Student: What surface does this nanobody cover on its target, an RNA polymerase sigma-70 region 2 domain-containing protein from unclassified Nocardioides?

The target sequence: MSTVDASRGAKPDADLLLCLAETAPGPDRVRLERQVVRLHKMMARDIARCYVPLGVEQGRATRLALAALLRAVRTYDHSIRLDFERYATSLIQLELSRSLQSR

The starting nanobody: QVQLVESGGGLVQPGGSLRLSCAASGFTDNIAHVAWFRQAPGKEREGVSWLSILDGRTTYVDSVKDRFTISRHNANNTVYLQMNMLKPEDTAIYYCAALVISFRGGSLRPGNYWGQGTQVTVSS

Predicted starting complex, target first:
Amino acid sequence: MSTVDASRGAKPDADLLLCLAETAPGPDRVRLERQVVRLHKMMARDIARCYVPLGVEQGRATRLALAALLRAVRTYDHSIRLDFERYATSLIQLELSRSLQSR
Amino acid sequence: QVQLVESGGGLVQPGGSLRLSCAASGFTDNIAHVAWFRQAPGKEREGVSWLSILDGRTTYVDSVKDRFTISRHNANNTVYLQMNMLKPEDTAIYYCAALVISFRGGSLRPGNYWGQGTQVTVSS
């Protein structure tokens, strides 16, 4: 019986997301948002890299992915039926998909 | 692992039509995008059309707008490129590409897959 608590504590952003949900706008909230972004930066870059062969310039793909990640951090709400990583991935993909329209 | 097979290429007269197919097999969960690219003799490979699986959005390069249509048939994991009003300038090898996103245990594993291409020749 691996405990439910151990499984819940395995996500590195879980405590940060809970803390963020309770933090009013201001410098402390900005700091928490940056920490969550940092934890998921590699994910966003890996997604962005896959859009480069589809026609998005590398620097632009990275910039759009990181901007979408920050939006995901700011809009994530525990009533959303996806975990944060899946939610963020969907926003990043939608933003990068829009960049293909300018082709 | 994902494999892509294009079919439907051939020789056609100007003004004619062809429909290209891109059949995906293997682990096809989380295909995020499918795209068609082409490479004409002496030119760099260029994107032709893109389909986002997430929201169904389609995009086309200007030179093929209103002539080409990308579509998906969910029942058989096949994406099509309907090419109408073909011109000699459309002569190229056409490639299907797919972006696959798989997500497992907190690890994101995106990958790009390409078919081997199908020749389209529009002779005047």

Tutor: A largely helical face, with hydrophobic side chains among polar and charged ones. All structures and outcomes here are computed, not measured. Mutations are always in the binder, numbered sequentially rather than by an antibody scheme, and each candidate is compared with the incumbent, the best design so far.

Student: What's the verdict on Ala35 to Pro in CDR1 with Ile101 to Pro in CDR3?

Tutor: Unfavourable, with weaker predicted binding. Ala35 grazes target Leu54 and Ile101 packs on target Ile47, but the candidate has no reliable pose. Proline restricts the backbone and removes its amide hydrogen, so either mutation could disturb the fold.

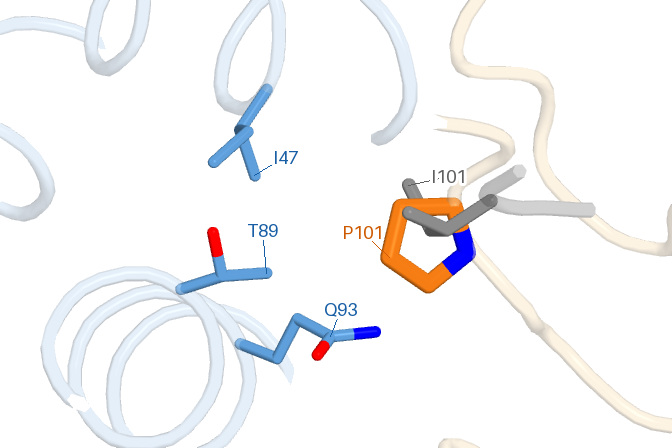
Ile101 to Pro near target Ile47, Thr89 and Gln93, with the old side chain gray, the new one orange and target residues blue. Here and below, any dashes link polar atoms that lie close in one sampled model; the text follows the consensus of the predictions, so the two can differ.

Student: What do Ala32 to Asn in CDR1 and Asn112 to Thr in CDR3 do to affinity?

Tutor: They raise predicted affinity greatly, making this the incumbent. Position 32 only brushes target Gln93 either way. Thr112 keeps the hydrogen bond to target Cys50's backbone and shifts its packing from Cys50 to Pro53, whose ring may suit threonine's methyl group. Binder His33 also gains target Leu100, and binder Ile101 gains target Gln93, while binder Thr59 loosens from target Gln101. Neither mutation can take sole credit.

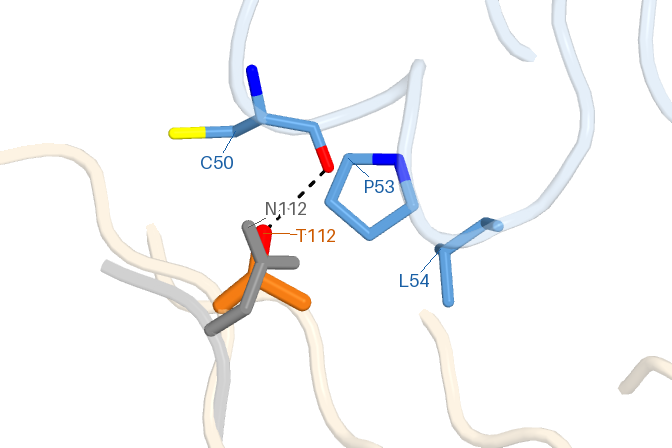
Asn112 to Thr beside target Cys50, Pro53 and Leu54.

Student: Is the candidate with Leu54 to Met and Asp55 to Ser, both in CDR2, worse than the incumbent?

Tutor: Yes, it is predicted to be far worse, with no dependable placement. In the incumbent, binder Leu54 has no consistent contact and Asp55 only skims target Gln101, so the contacts don't explain the loss.

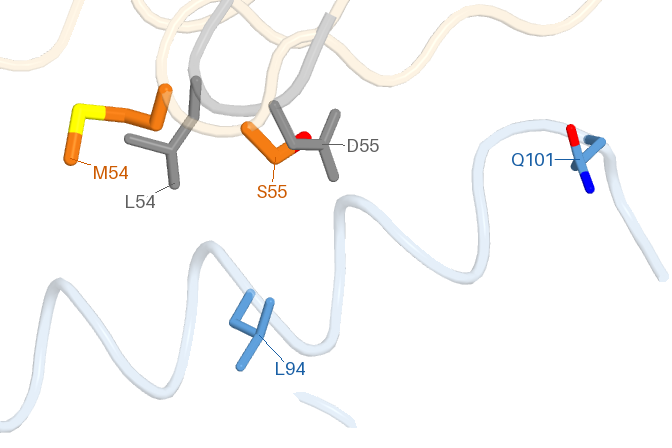
Leu54 to Met and Asp55 to Ser, with target Leu94 and Gln101.

Student: How does Leu108 to Lys in CDR3 fare?

Tutor: Very unfavourably: predicted binding is much weaker, and the pose becomes uncertain. Leu108 rests on target Met43 and Ile47. Burying lysine's charge against that greasy pair would cost it its water, which probably explains the result.

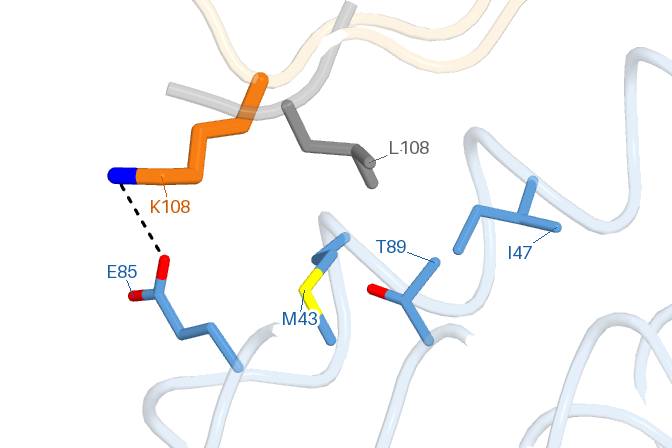
Leu108 to Lys near target Met43, Ile47, Glu85 and Thr89.

Student: What happens to affinity with Arg57 to Gln in CDR2 and Phe103 to Tyr in CDR3?

Tutor: It drops in the prediction. Gln57 preserves arginine's hydrogen bond and packing with target Gln101. Phe103 lies against target Glu85, Arg86 and Thr89, whereas Tyr103 keeps only Arg86. The added hydroxyl may displace the ring, though the other mutation could contribute.

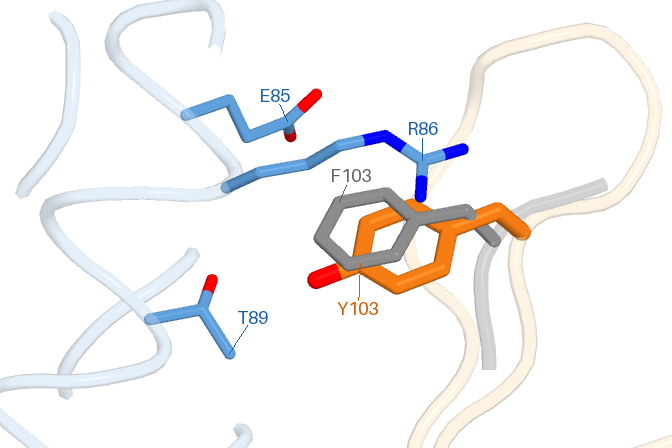
Phe103 to Tyr beside target Glu85, Arg86 and Thr89.

Student: Does Thr59 to Phe in CDR2, with Leu99 to Ile in CDR3, bind worse than the incumbent?

Tutor: Yes, far worse by prediction, and no convincing pose emerges. Leu99 nestles against target Cys50, Tyr51 and Leu54, while Thr59 lightly touches target Leu100, Gln101 and Arg103. Isoleucine branches closer to the backbone and may fit poorly, or the bulky phenylalanine may crowd its neighbours.

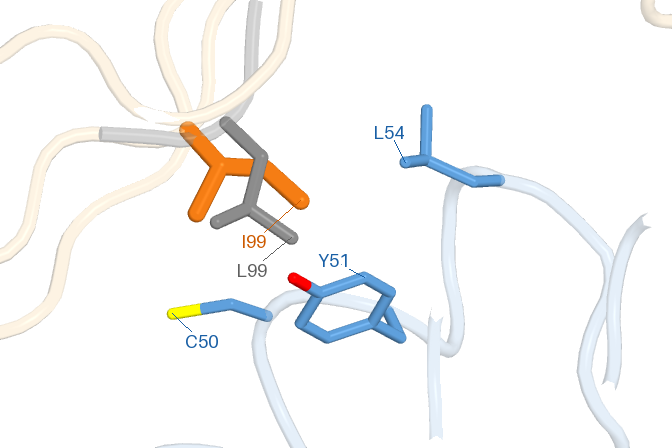
Leu99 to Ile against target Cys50, Tyr51 and Leu54.

Student: What's the verdict on Phe103 to Asn and Arg104 to Ala in CDR3?

Tutor: Strongly unfavourable for predicted binding, with no trustworthy pose. Arg104 has no lasting contact, so suspicion falls on losing the ring that covers target Glu85, Arg86 and Thr89. Asparagine offers much less packing surface, but its effect isn't isolated.

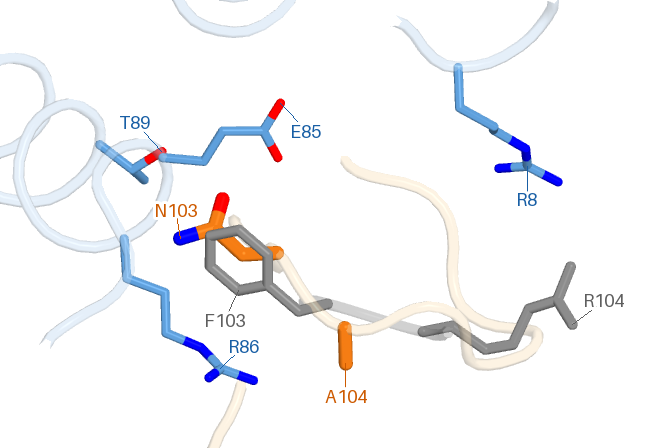
Phe103 to Asn and Arg104 to Ala, laid onto the earlier design's pose, with target Arg8, Glu85, Arg86 and Thr89.

Student: What do Arg57 to Pro and Thr112 to Leu do to affinity?

Tutor: They lower it sharply in the model, leaving the placement unresolved. Arg57 hydrogen-bonds to target Gln101, and Thr112 to target Cys50's backbone. Neither new side chain can donate a hydrogen bond, and proline may also bend CDR2.

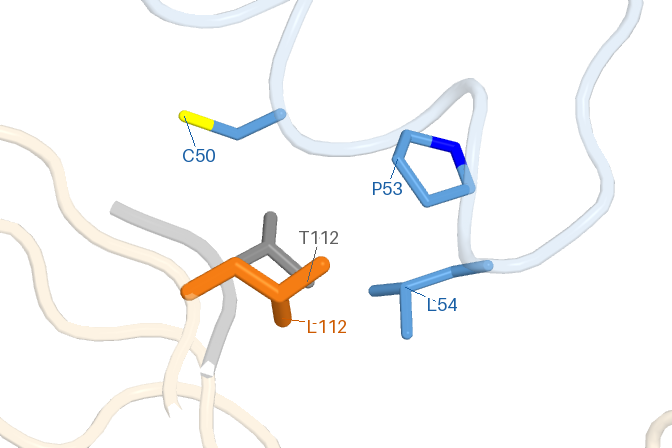
Thr112 to Leu near target Cys50, Pro53 and Leu54.

Student: Is the candidate with Ser52 to Asn in CDR2 and Pro110 to Val in CDR3 worse than the incumbent?

Tutor: No, it is predicted to be better, and becomes the incumbent. Position 52 stays in faint contact with target Ser97 and Gln101. Val110 retains proline's packing on target Asp46, Ile47 and Cys50 and adds a backbone-to-backbone hydrogen bond with target Val4, although binder His33 loses its packing on target Tyr51. Valine has the amide hydrogen that proline lacks, which plausibly helps, but Asn52 may contribute too.

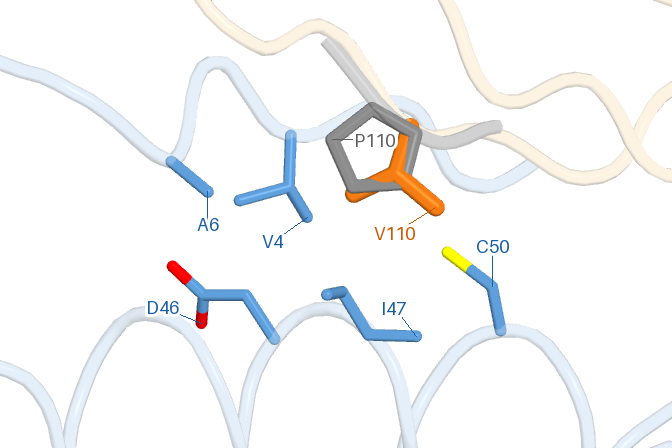
Pro110 to Val among target Val4, Ala6, Asp46, Ile47 and Cys50.

Student: And the verdict on Gly111 to Asp in CDR3?

Tutor: Unfavourable, with much weaker predicted binding and no settled pose. Gly111 sits lightly against target Ser2, Thr3 and Cys50. There may be no room for a charged side chain, or the loop may need glycine's backbone freedom.

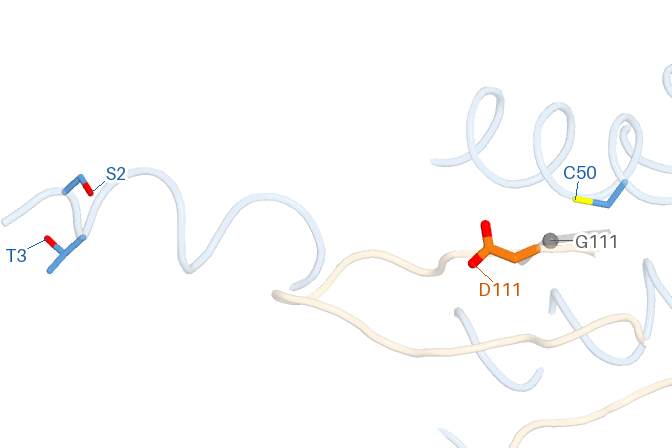
Gly111 to Asp beside target Ser2, Thr3 and Cys50.

Student: How does affinity respond to Arg57 to Glu, with Arg109 to Lys in CDR3?

Tutor: It is expected to fall. Glu57 still packs on target Gln101, while Lys109 loses arginine's glancing contact with target Val4. Binder Val110 slips off target Ile47, and binder His33 regains target Tyr51. These small shifts don't clearly explain the decline, and the charge reversal may matter.

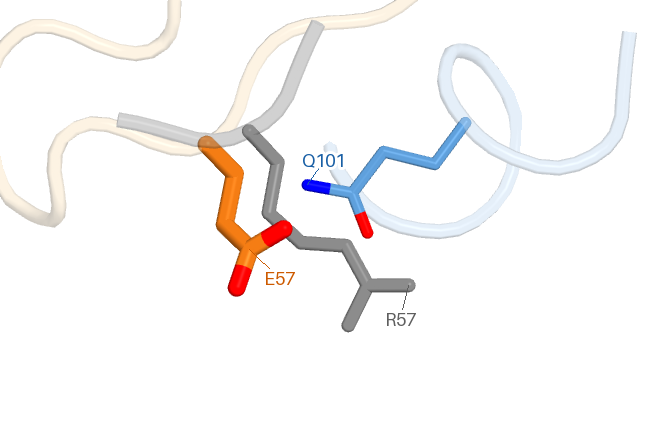
Arg57 to Glu beside target Gln101.

Student: Is the candidate with Ile101 to Ser and Thr112 to Trp worse than the incumbent?

Tutor: Yes, predicted binding is far worse, without a credible pose. In the incumbent, Ile101 packs on target Gln93, and Thr112 hydrogen-bonds to the backbones of target Ser2 and Cys50 while touching Pro53 and Leu54. Serine gives up hydrophobic surface, and tryptophan probably overfills a snug site. Either could be responsible.

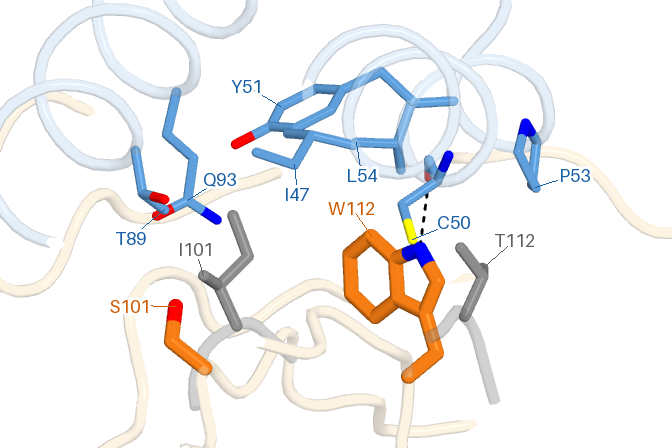
Thr112 to Trp and Ile101 to Ser, with target Ile47, Cys50, Tyr51, Pro53, Leu54, Thr89 and Gln93.

Student: What's the verdict on Ser102 to Gly in CDR3?

Tutor: Favourable: predicted binding improves, and this is the new incumbent. Neither residue holds a steady contact, and binder Val110 even loses its packing on target Ile47, so the contacts don't account for the gain. Perhaps glycine lets the loop turn more comfortably between Ile101 and Phe103.

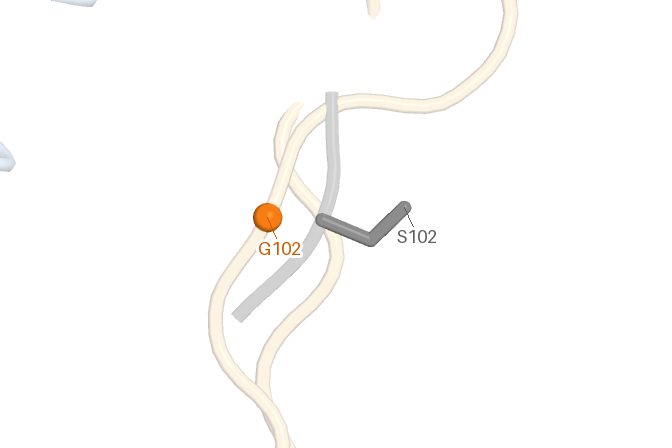
Ser102 to Gly, with no target residue close enough to be drawn.

Student: What do Phe103 to Lys and Ser107 to Asn in CDR3 do to affinity?

Tutor: They cut predicted affinity severely. Lys103 forms salt bridges with target Asp83 and Glu85, but approaches the positive target Lys11 and Arg86 and loses the ring's packing on Arg86 and Thr89. Asn107 drops serine's faint contact with target Arg8. Salt bridges amid like charges seem a poor trade for aromatic packing, though both mutations may count.

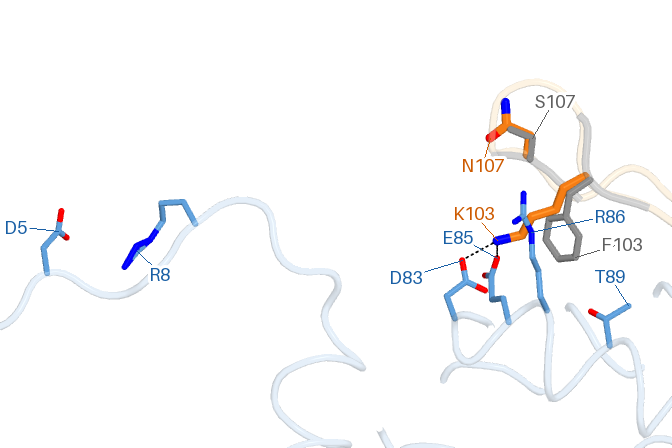
Phe103 to Lys and Ser107 to Asn, with target Asp5, Arg8, Asp83, Glu85, Arg86 and Thr89.

Student: Is Asp55 to His with Thr112 back to Asn worse than the incumbent?

Tutor: Yes, far worse in the prediction. His55 loses a marginal contact with target Gln101, while binder Arg57 gains a hydrogen bond there. Asn112 still bonds to target Cys50's backbone and packs on Cys50 and Pro53. The contacts explain little. The result fits threonine being preferable, but both candidates that change Asp55 also fare badly.

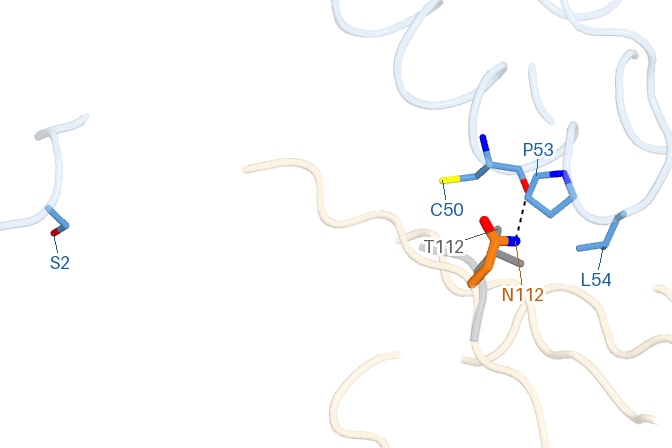
Thr112 to Asn near target Ser2, Cys50, Pro53 and Leu54.

Student: How does Trp50 to Ile in CDR2 come out?

Tutor: Very unfavourably, with much weaker predicted binding. Trp50 hydrogen-bonds to target Leu54's backbone and packs on target Leu100 and Arg103. Ile50 touches target Leu54 and Leu100 but loses the bond and Arg103. Binder His33 and Thr59 pick up target Tyr51 and Gln101 respectively, yet this apparently cannot replace the indole's reach and hydrogen-bond donor.

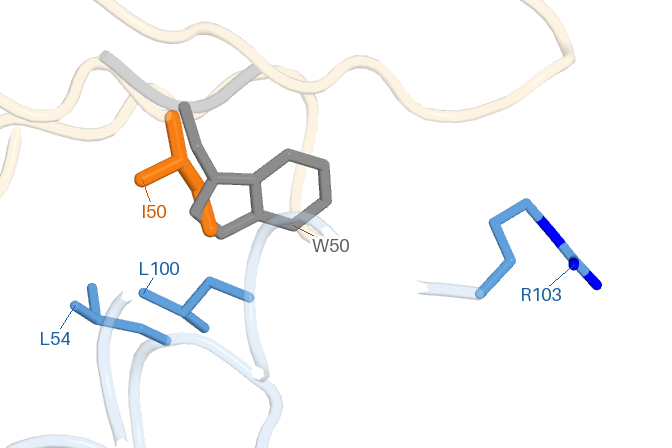
Trp50 to Ile beside target Leu54, Leu100 and Arg103.

Student: What do Thr59 to Ile and Phe103 to Trp do to affinity?

Tutor: They lower it, as modelled. Trp103 keeps phenylalanine's partners, reaches target Met43 and hydrogen-bonds to target Thr89, and binder Gly105's backbone bonds to target Arg86. Binder Val110 also regains target Ile47. However, position 59 trades target Arg103 for Gln101, and binder Trp114 leaves target Pro53. Gains around the larger ring may come at a cost elsewhere, or Ile59 may be the problem.

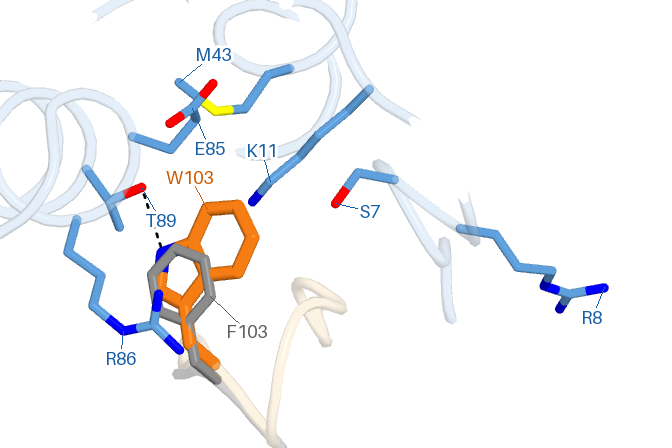
Phe103 to Trp among target Arg8, Met43, Glu85, Arg86 and Thr89.

Student: Is the candidate with Trp50 to Phe and Thr112 to Ser worse than the incumbent?

Tutor: Yes, it is predicted to be far worse, with no reliable placement. Phenylalanine lacks the indole hydrogen for bonding to target Leu54's backbone. Serine keeps a hydroxyl but lacks the methyl that probably meets target Pro53. Both mutations look conservative, yet either may remove something essential.

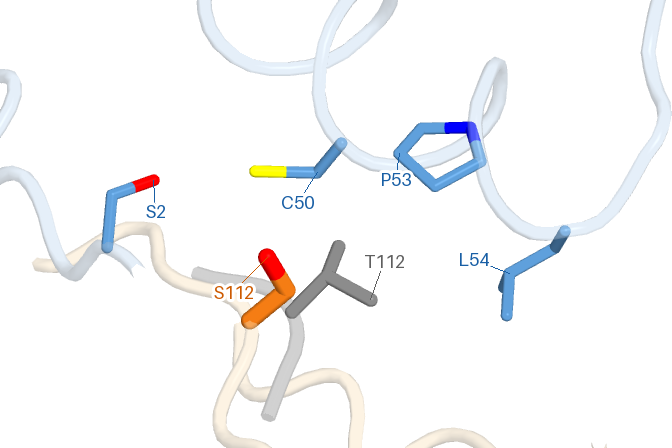
Thr112 to Ser near target Ser2, Cys50, Pro53 and Leu54.

Student: Which design is best overall?

Tutor: The incumbent carrying Ala32 to Asn, Ser52 to Asn, Ser102 to Gly, Pro110 to Val and Asn112 to Thr. It is predicted to bind far better than the starting nanobody, with a confidently modelled interface.

Its sequence: QVQLVESGGGLVQPGGSLRLSCAASGFTDNINHVAWFRQAPGKEREGVSWLNILDGRTTYVDSVKDRFTISRHNANNTVYLQMNMLKPEDTAIYYCAALVIGFRGGSLRVGTYWGQGTQVTVSS

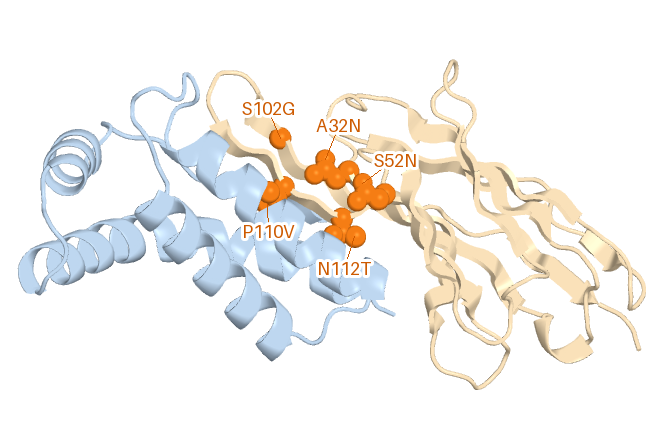
The whole final complex, with the target pale blue, the binder pale orange and side chains that differ from the start as orange spheres.

Student: So what does this target want from a binder?

Tutor: The predictions favour hydrophobic coverage anchored by hydrogen bonds to the target's backbone. Binder Leu108 covers target Met43 and Ile47, binder Leu99 covers target Cys50, Tyr51 and Leu54, and binder Phe103 lies across target Glu85, Arg86 and Thr89. Binder Ile101 meets target Tyr51 and Gln93, and binder Val110 meets target Asp46 and Cys50. The anchors are binder Trp50, a large aromatic donor bonding to target Leu54, and binder Thr112, a compact polar residue bonding to target Cys50. Glycine is favoured at binder positions 102 and 111.

The predictions argue against charge at binder positions 108 and 111 and against shrinking Trp50. Less certainly, since those mutations come in pairs, they discourage replacing Phe103, putting bulk at 112 and introducing prolines. Extra contacts alone don't ensure better predicted binding.